Student: The target is a transposase from Cyanophyceae, possibly just one domain of it: MSEATLSISITELIPMLTAIAERNWEKFKEVEKQFVTKHGVEAWEEFFAFRLKPALDKDSDRWLLIQWCSQGIKSIKTVA

The starting binder is a nanobody: EVQLVESGGGLVQPGGSLRLSCAASGFTFSLFYMSWVRQAPGKGLEWVATVNLDGSPTDYVDSVKGRFTISRDNAKKSLYLQMNSLRAEDTAVYYCARLGRVSKIGEYRGQGTLVTVSS

Modelled complex:
Amino acid sequence: MSEATLSISITELIPMLTAIAERNWEKFKEVEKQFVTKHGVEAWEEFFAFRLKPALDKDSDRWLLIQWCSQGIKSIKTVA
Amino acid sequence: EVQLVESGGGLVQPGGSLRLSCAASGFTFSLFYMSWVRQAPGKGLEWVATVNLDGSPTDYVDSVKGRFTISRDNAKKSLYLQMNSLRAEDTAVYYCARLGRVSKIGEYRGQGTLVTVSS
């Protein structure tokens, strides 16, 4: 539910922004993994879209996207 | 259930154009980066382009910049790739891909649509 996602804010956002500012992909992956473990995948999807993404400057947004796409090329599941 | 269905592929001459489409269902489309990836004969998957959540321009592999345009329509849950000035090297099966969690690579793609560029 999006209400729970909206209440999860500063304590989760800062470590992610820090990892991105450091261009530290491994740290960012770990922080996301911990978020998902704690709050669930649906909360992460909403948090990413509505809290994290809007907080990124253009260069950080592009860096994150490139990391995600570079890693994403290696394995993609076929859906029905 | 997550579904992605690509269409619009075909045979085209070098210099030609095609527009690929991808119909998505089973998830909240507007929450995800969406990408086109391709696989040329005998090669691995290559990322082509990714569009941001709100449709803002994102990024392309260098070989297609200026020729391909990715776009999305969140109301129609659809992803598009306009391919212009096609070259033989663009021959591949093109897949619509939903990028999942940042720590989990290449979560979902469809069955693909074949683009053949041949003179």

How does it sit on the target?

Tutor: It has no reliably predicted placement, so its contacts are unknown. None of these binders has been made or assayed; the structures and binding effects are all computed. Residues are numbered sequentially along each chain, without an antibody scheme.

Student: What would you expect the binder changes Tyr33→Lys in CDR1 and Val102→Trp in CDR3 to do to binding, if anything?

Tutor: They are predicted to weaken it. The mutant has no settled placement either, so contacts cannot say why.

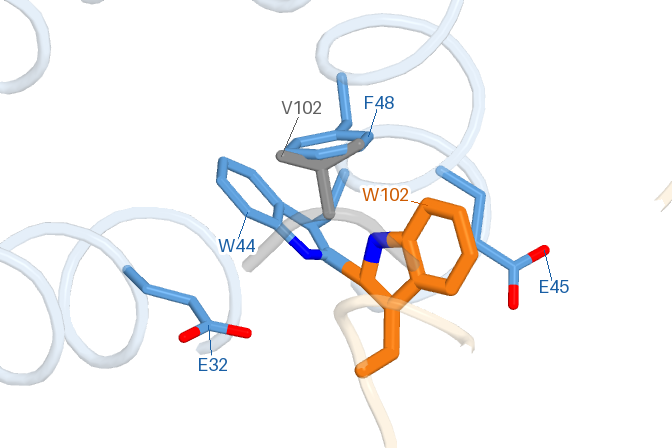
Val102→Trp, with the old binder overlaid on the new pose, the old side chain gray, the new one orange, and target Glu32, Trp44, Glu45 and Phe48 blue. The close-ups each come from a single predicted structure, whose polar contacts are dashed; a bond that most other predictions lack is treated as absent in the text.

Student: Explain briefly how Phe32→Pro in CDR1 with Ser103→Lys in CDR3 affects binding.

Tutor: Predicted binding stays about the same. The placement is still uncertain, and the start remains the running best.

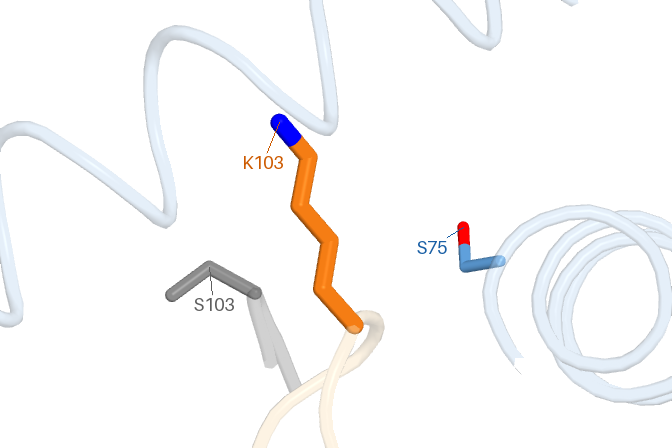
Ser103→Lys near target Ser75, with the old binder overlaid on the new pose.

Student: Does the Ser103→Asp mutant bind more tightly than the running best?

Tutor: No, computed binding is essentially unchanged, again without dependable contacts to interpret.

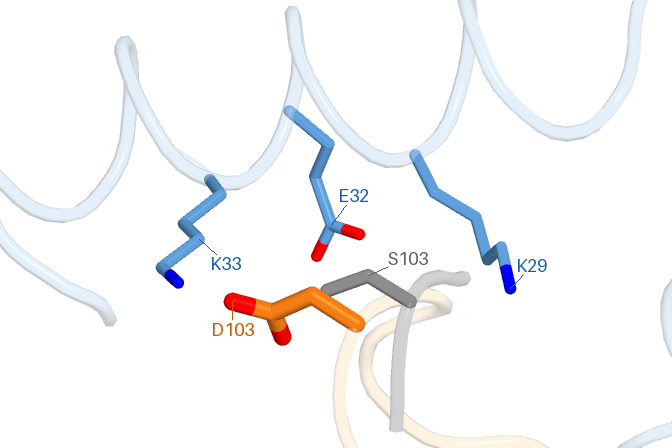
Ser103→Asp with target Lys29, Glu32 and Lys33.

Student: What would you expect from Thr50→Asp in CDR2?

Tutor: Probably nothing. The added charge neither shifts predicted binding appreciably nor settles the binder into place.

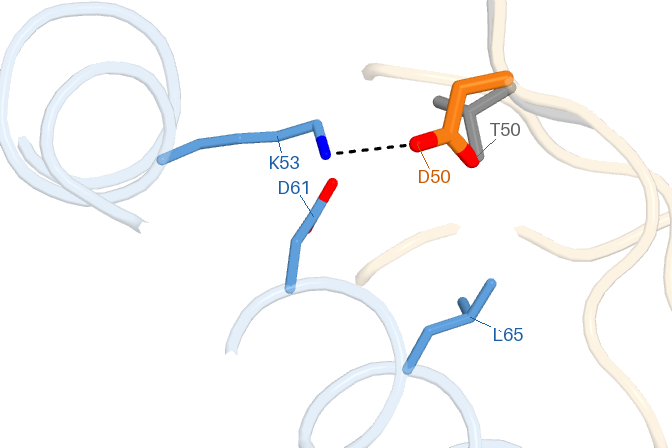
Thr50→Asp near target Lys53, Asp61 and Leu65, with the old binder overlaid on the new pose.

Student: How does Leu53→Ile, also in CDR2, affect binding?

Tutor: It leaves modelled binding about as it is. The side chain keeps its size and hydrophobicity, and the placement stays unresolved.

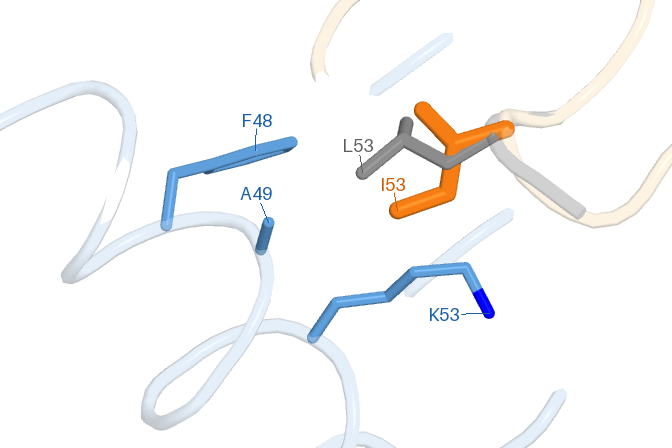
Leu53→Ile with target Phe48, Ala49 and Lys53.

Student: Does the mutant with Asp59→Val in CDR2 and Glu107→Ser in CDR3 bind more tightly?

Tutor: Yes, it is predicted to, and it becomes the running best. The binder now has a credible placement, with Val59 against target Leu65 and Ser107 against target Ile76. Removing carboxylates from beside these hydrophobic residues plausibly helps, though neither change can be credited alone.

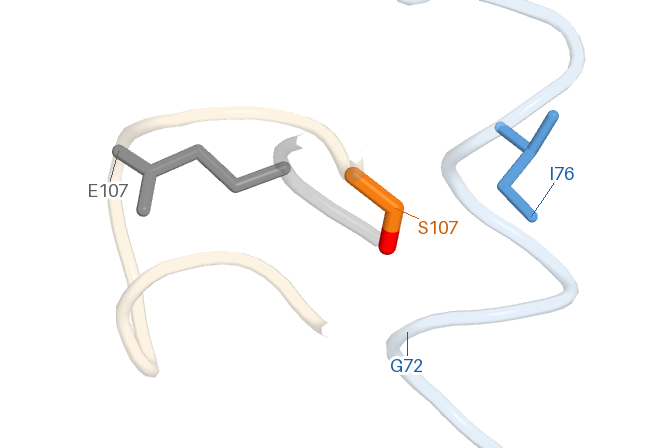
Glu107→Ser with target Gly72 and Ile76.

Student: In that design, CDR1's Leu31 rests on target Glu45 and Phe50. What would you expect Leu31→Tyr to do?

Tutor: Strengthen predicted binding, so it is carried forward. Tyr31 keeps both contacts and adds target Glu46 and Ala49, suggesting that the ring covers more of this helix. Elsewhere, binder Tyr33 gains a hydrogen bond to target Lys53, binder Leu53 meets the same lysine, and binder Leu99 reaches target Gly72.

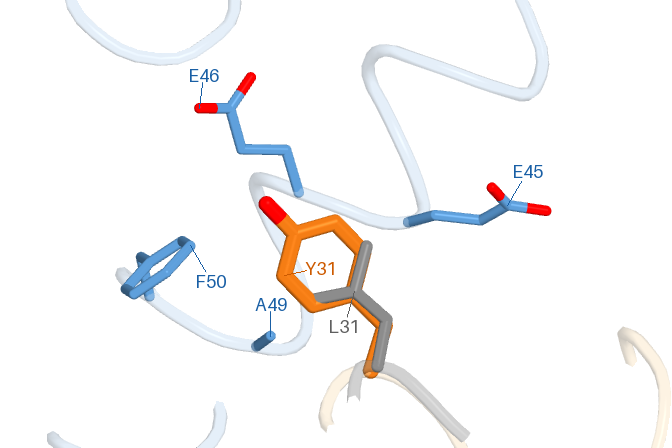
Leu31→Tyr with target Glu45, Glu46, Ala49 and Phe50.

Student: Binder Leu53 lies against target Phe48, Ala49 and Lys53. How does Leu53→Val affect binding?

Tutor: It erodes predicted binding severely, and the placement becomes uncertain again. Valine may be too short to reach this patch. Isoleucine keeps leucine's size, though its neutral result comes from a design with no settled placement to lose.

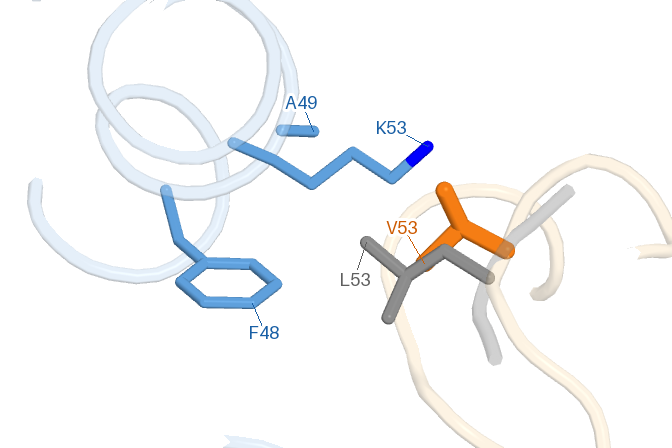
Leu53→Val with target Phe48, Ala49 and Lys53.

Student: CDR3's Val102 touches target Trp25, Lys29, Glu32 and Trp68, and its backbone hydrogen-bonds to that glutamate. Does Val102→Ala bind more tightly than the running best?

Tutor: Yes, modelled binding is tighter, and the change is kept. Ala102 retains the backbone bond and both tryptophans, trading its other packing for target Phe28. A methyl group probably fits this aromatic pocket better and lets the loop settle. Binder Arg101, Ser103 and Ile105 pick up target Val36, Lys29 and Ser75 respectively, while binder Leu99 leaves target Gly72.

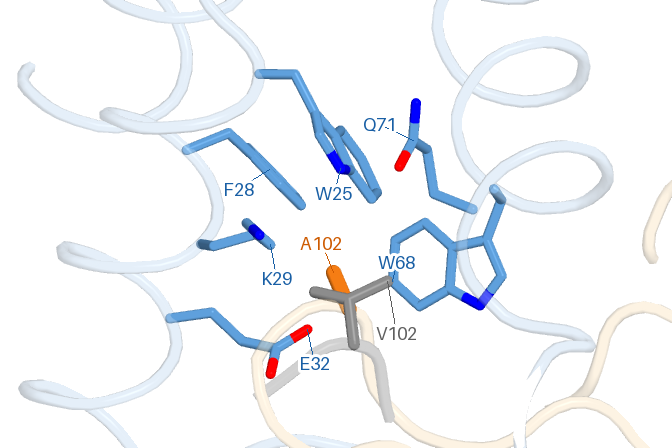
Val102→Ala with target Trp25, Phe28, Lys29, Glu32 and Trp68.

Student: Binder Phe32 contacts target Glu45, and CDR2's Asn52 hydrogen-bonds to target Lys53 and Asp61. What would you expect from Phe32→Leu with Asn52→Ser?

Tutor: Little predicted effect, so neither is kept. Both new side chains only graze the target, and binder Tyr33 loses target Lys53. New contacts may compensate, including a bond from binder Ser56's backbone to that lysine and packing of binder Pro57 against target Asp61.

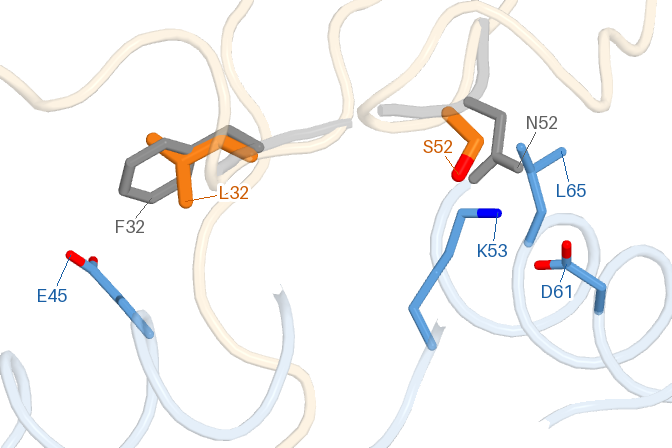
Asn52→Ser and Phe32→Leu with target Glu45, Lys53, Asp61 and Leu65.

Student: In the running best, CDR2's Pro57 leans on target Arg62, and CDR3's Ile105 on target Ser75. How do Pro57→Thr and Ile105→Pro affect binding?

Tutor: They boost computed binding, and both go forward. Thr57 hydrogen-bonds to target Asp61 and lies against Arg62 and Leu65, while Pro105 only brushes target Gln71 and Ser75. Target Lys53 now forms a salt bridge with binder Asp54, giving up binder Tyr33 and Asn52. Threonine's hydroxyl offers a bond that proline cannot, and Pro105 might stiffen CDR3, but their contributions are not separated.

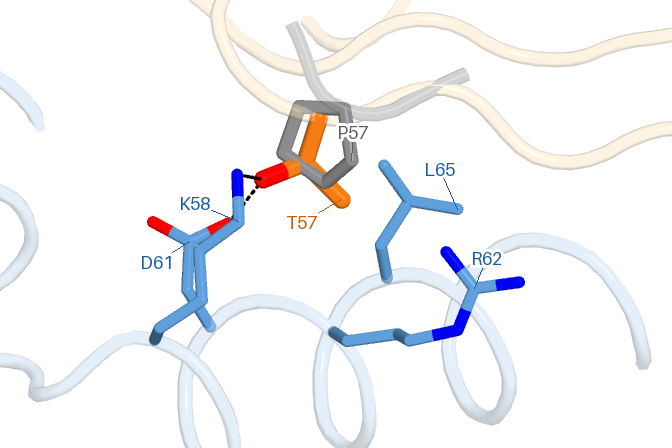
Pro57→Thr with target Lys58, Asp61, Arg62 and Leu65.

Student: Binder Tyr33 now sits against target Phe48, Leu65 and Trp68, and Asp54 has that salt bridge. Does Tyr33→Arg with Asp54→Ala bind more tightly?

Tutor: No; predicted binding is far weaker. Arg33 loses target Phe48, and Ala54 hardly reaches target Lys53. Putting a charge in a hydrophobic patch and deleting a salt bridge could both be costly.

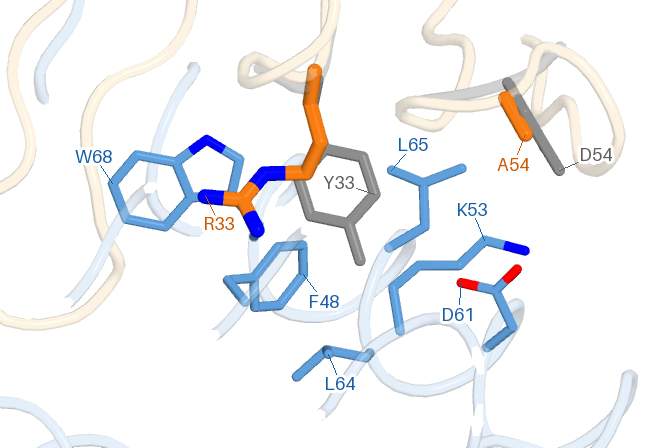
Tyr33→Arg and Asp54→Ala with target Phe48, Lys53, Leu65 and Trp68.

Student: Binder Tyr31 covers target Glu45, Glu46, Ala49 and Phe50. Binder Ser103 touches target Lys29 and Lys33, and bonds to target Glu32 through both backbone and side chain. What would you expect from Tyr31→Val with Ser103→Arg?

Tutor: A large drop in predicted binding, with no trustworthy placement left. Valine probably covers too little of the helix, and arginine may crowd the site or repel the lysines. Either or both could be responsible.

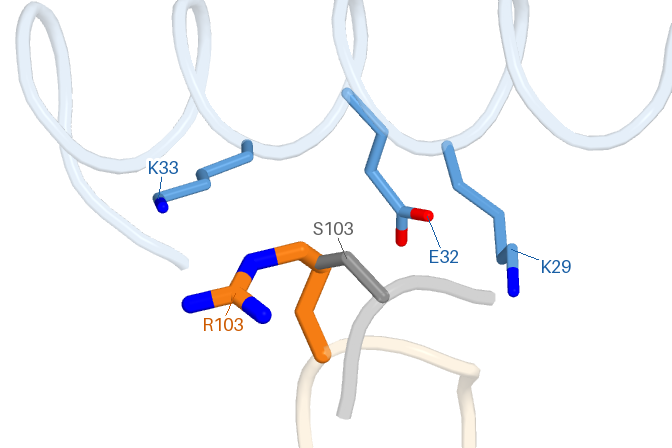
Ser103→Arg with target Lys29, Glu32 and Lys33.

Student: How does Tyr33→Phe affect binding, given the tyrosine's contacts with target Phe48, Leu65 and Trp68?

Tutor: It erodes modelled binding. Phe33 keeps the same partners, so the contacts do not explain the loss. The hydroxyl appears to matter, although it has no evident hydrogen bond to the target in the running best.

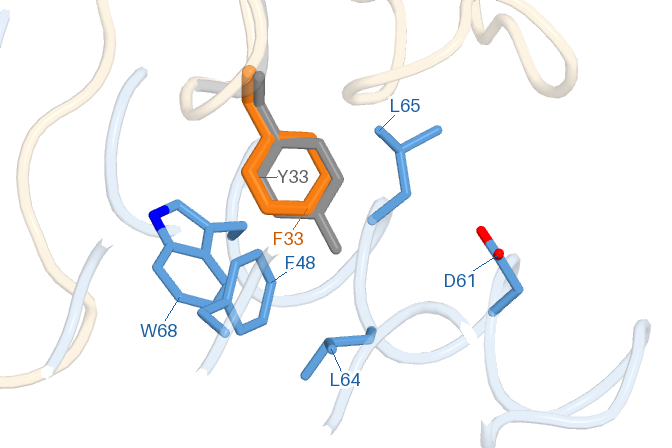
Tyr33→Phe with target Phe48, Asp61, Leu64, Leu65 and Trp68.

Student: At that same patch, does Tyr33→Gln bind more tightly than the running best?

Tutor: No; it is predicted to bind much more weakly. Gln33 keeps target Phe48 and Leu65 but loses Trp68, and binder Thr57 loses its bond to target Asp61. A flexible polar amide is probably a poor substitute for a broad ring here.

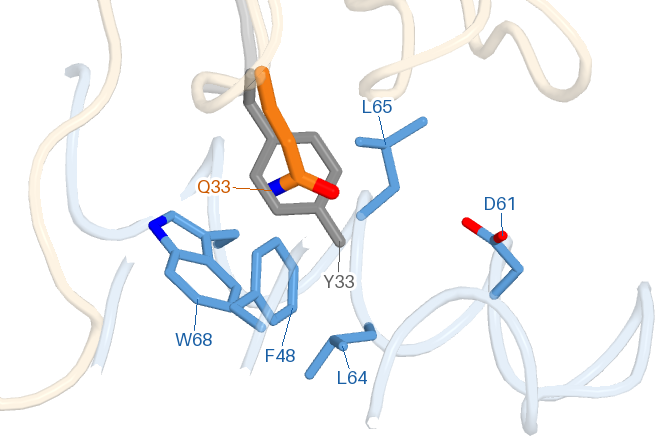
Tyr33→Gln with target Phe48, Asp61, Leu64, Leu65 and Trp68.

Student: In CDR3, Gly100's backbone bonds to target Trp68, while Ala102 nestles among target Trp25, Phe28 and Trp68 and bonds to Glu32. What would you expect from Gly100→Ala with Ala102→Thr?

Tutor: Much weaker computed binding. Both backbone bonds disappear: Ala100 only skims target Trp68 and Gly72, and Thr102 leaves the aromatic pocket to rest on target Glu32. Binder framework residues Val37 and Leu45 also lose target Ile76. Extra bulk at either changed position may displace the loop.

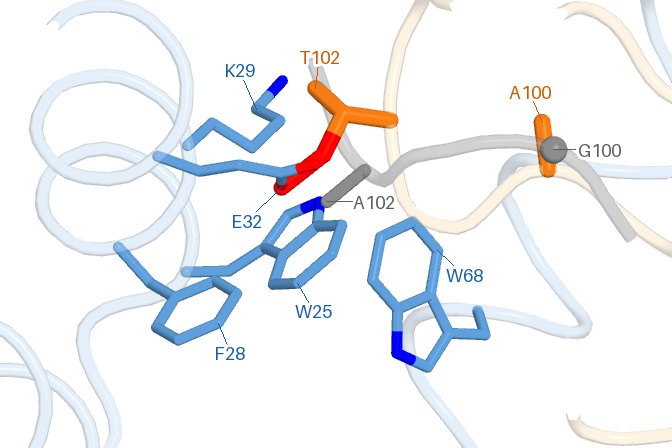
Ala102→Thr and Gly100→Ala with target Trp25, Phe28, Glu32 and Trp68.

Student: With binder Ala102 back in that pocket and Pro105 just brushing target Gln71 and Ser75, how do Ala102→Leu and Pro105→Glu affect binding?

Tutor: They reduce predicted binding. Leu102 makes only glancing contact with target Lys29 and Glu32, and Glu105 finds no lasting partner. Binder Arg101 gains a salt bridge to target Glu45, apparently too little to compensate. Leucine seems too large for the pocket, though losing the proline may also matter.

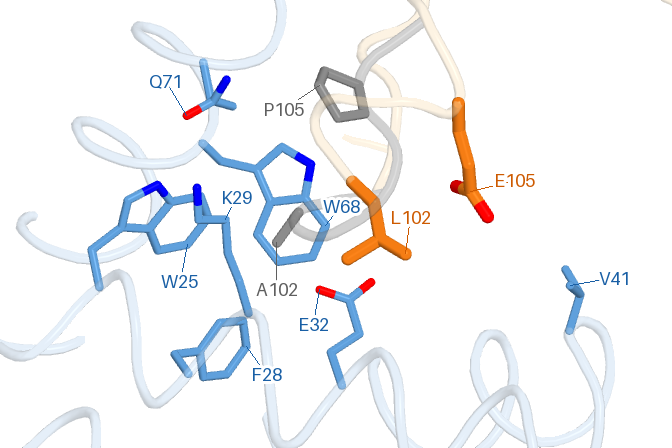
Ala102→Leu and Pro105→Glu with target Trp25, Phe28, Lys29, Glu32, Trp68 and Gln71.

Student: Binder Thr57 bonds to target Asp61 and touches Arg62 and Leu65, while CDR3's Gly106 scarcely meets target Ser75. Does Thr57→Arg with Gly106→Ser bind more tightly?

Tutor: No, expected binding is essentially unchanged, and the running best stands. Arg57 forms a salt bridge with target Asp61 and lies along target Lys58, while Ser106 stays peripheral. The bridge may be offset by lost hydrogen bonds from binder Asn52 and Thr58 to target Asp61 and Arg62.

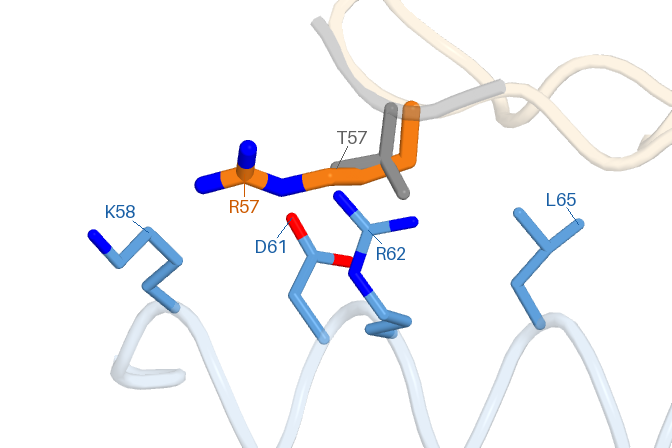
Thr57→Arg with target Lys58, Asp61, Arg62 and Leu65.

Student: What would you expect Tyr33→Leu to do, where the binder's ring meets target Phe48, Leu65 and Trp68?

Tutor: Weaken predicted binding greatly. Leu33 keeps target Leu65 and Trp68 but misses Phe48, and binder Thr57 again loses its bond to target Asp61. Hydrophobicity alone seems insufficient without a ring to span the patch.

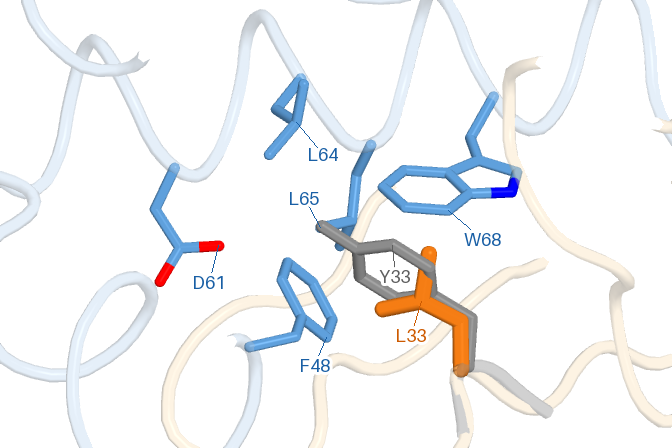
Tyr33→Leu with target Phe48, Asp61, Leu64, Leu65 and Trp68.

Student: Which design ranks highest overall?

Tutor: The one carrying Leu31→Tyr, Pro57→Thr, Asp59→Val, Val102→Ala, Ile105→Pro and Glu107→Ser. It is predicted to bind far better than the start, with a confidently modelled interface.

Its sequence is: EVQLVESGGGLVQPGGSLRLSCAASGFTFSYFYMSWVRQAPGKGLEWVATVNLDGSTTVYVDSVKGRFTISRDNAKKSLYLQMNSLRAEDTAVYYCARLGRASKPGSYRGQGTLVTVSS

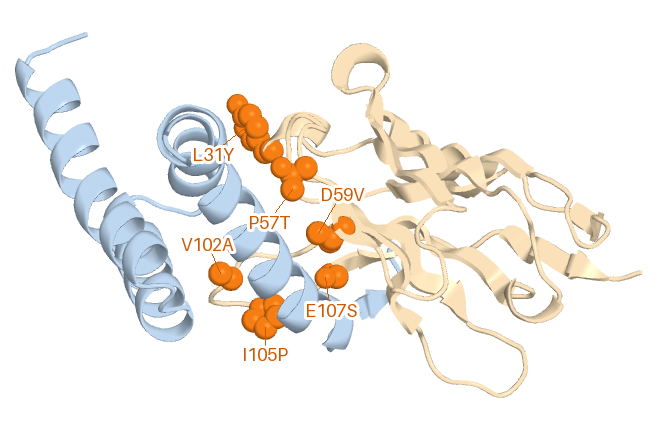
The whole final complex, with the target pale blue, the binder pale orange, and side chains that differ from the start as orange spheres.

Student: What does this target want from a binder?

Tutor: On its helices, the predictions favor broad rings and hydrophobic reach. Binder Tyr31 covers the surface around target Ala49 and Phe50, and binder Leu53 reaches target Phe48 and Ala49. Binder Tyr33 spans target Phe48, Leu65 and Trp68, where even phenylalanine falls short.

In CDR3 they favor small residues: Ala102 in the aromatic pocket, flanked by Gly100 and Ser103, which hydrogen-bond to target Trp68 and Glu32. The case for those two rests on contacts and paired changes, as does the case for uncharged Val59 and Ser107, and for a partner to target Asp61 at binder position 57, whether threonine or arginine. Binder Ser107 and Arg109 also pair their backbones with the target's strand region from Ser75 to Val79, while framework Val37, Leu45 and Trp47 together cover target Ile73 and Ile76.

The predictions argue against replacing Tyr33, shortening Leu53 or enlarging Ala102, and, less directly, against acidic side chains at binder positions 59 and 107, which face hydrophobic parts of the target.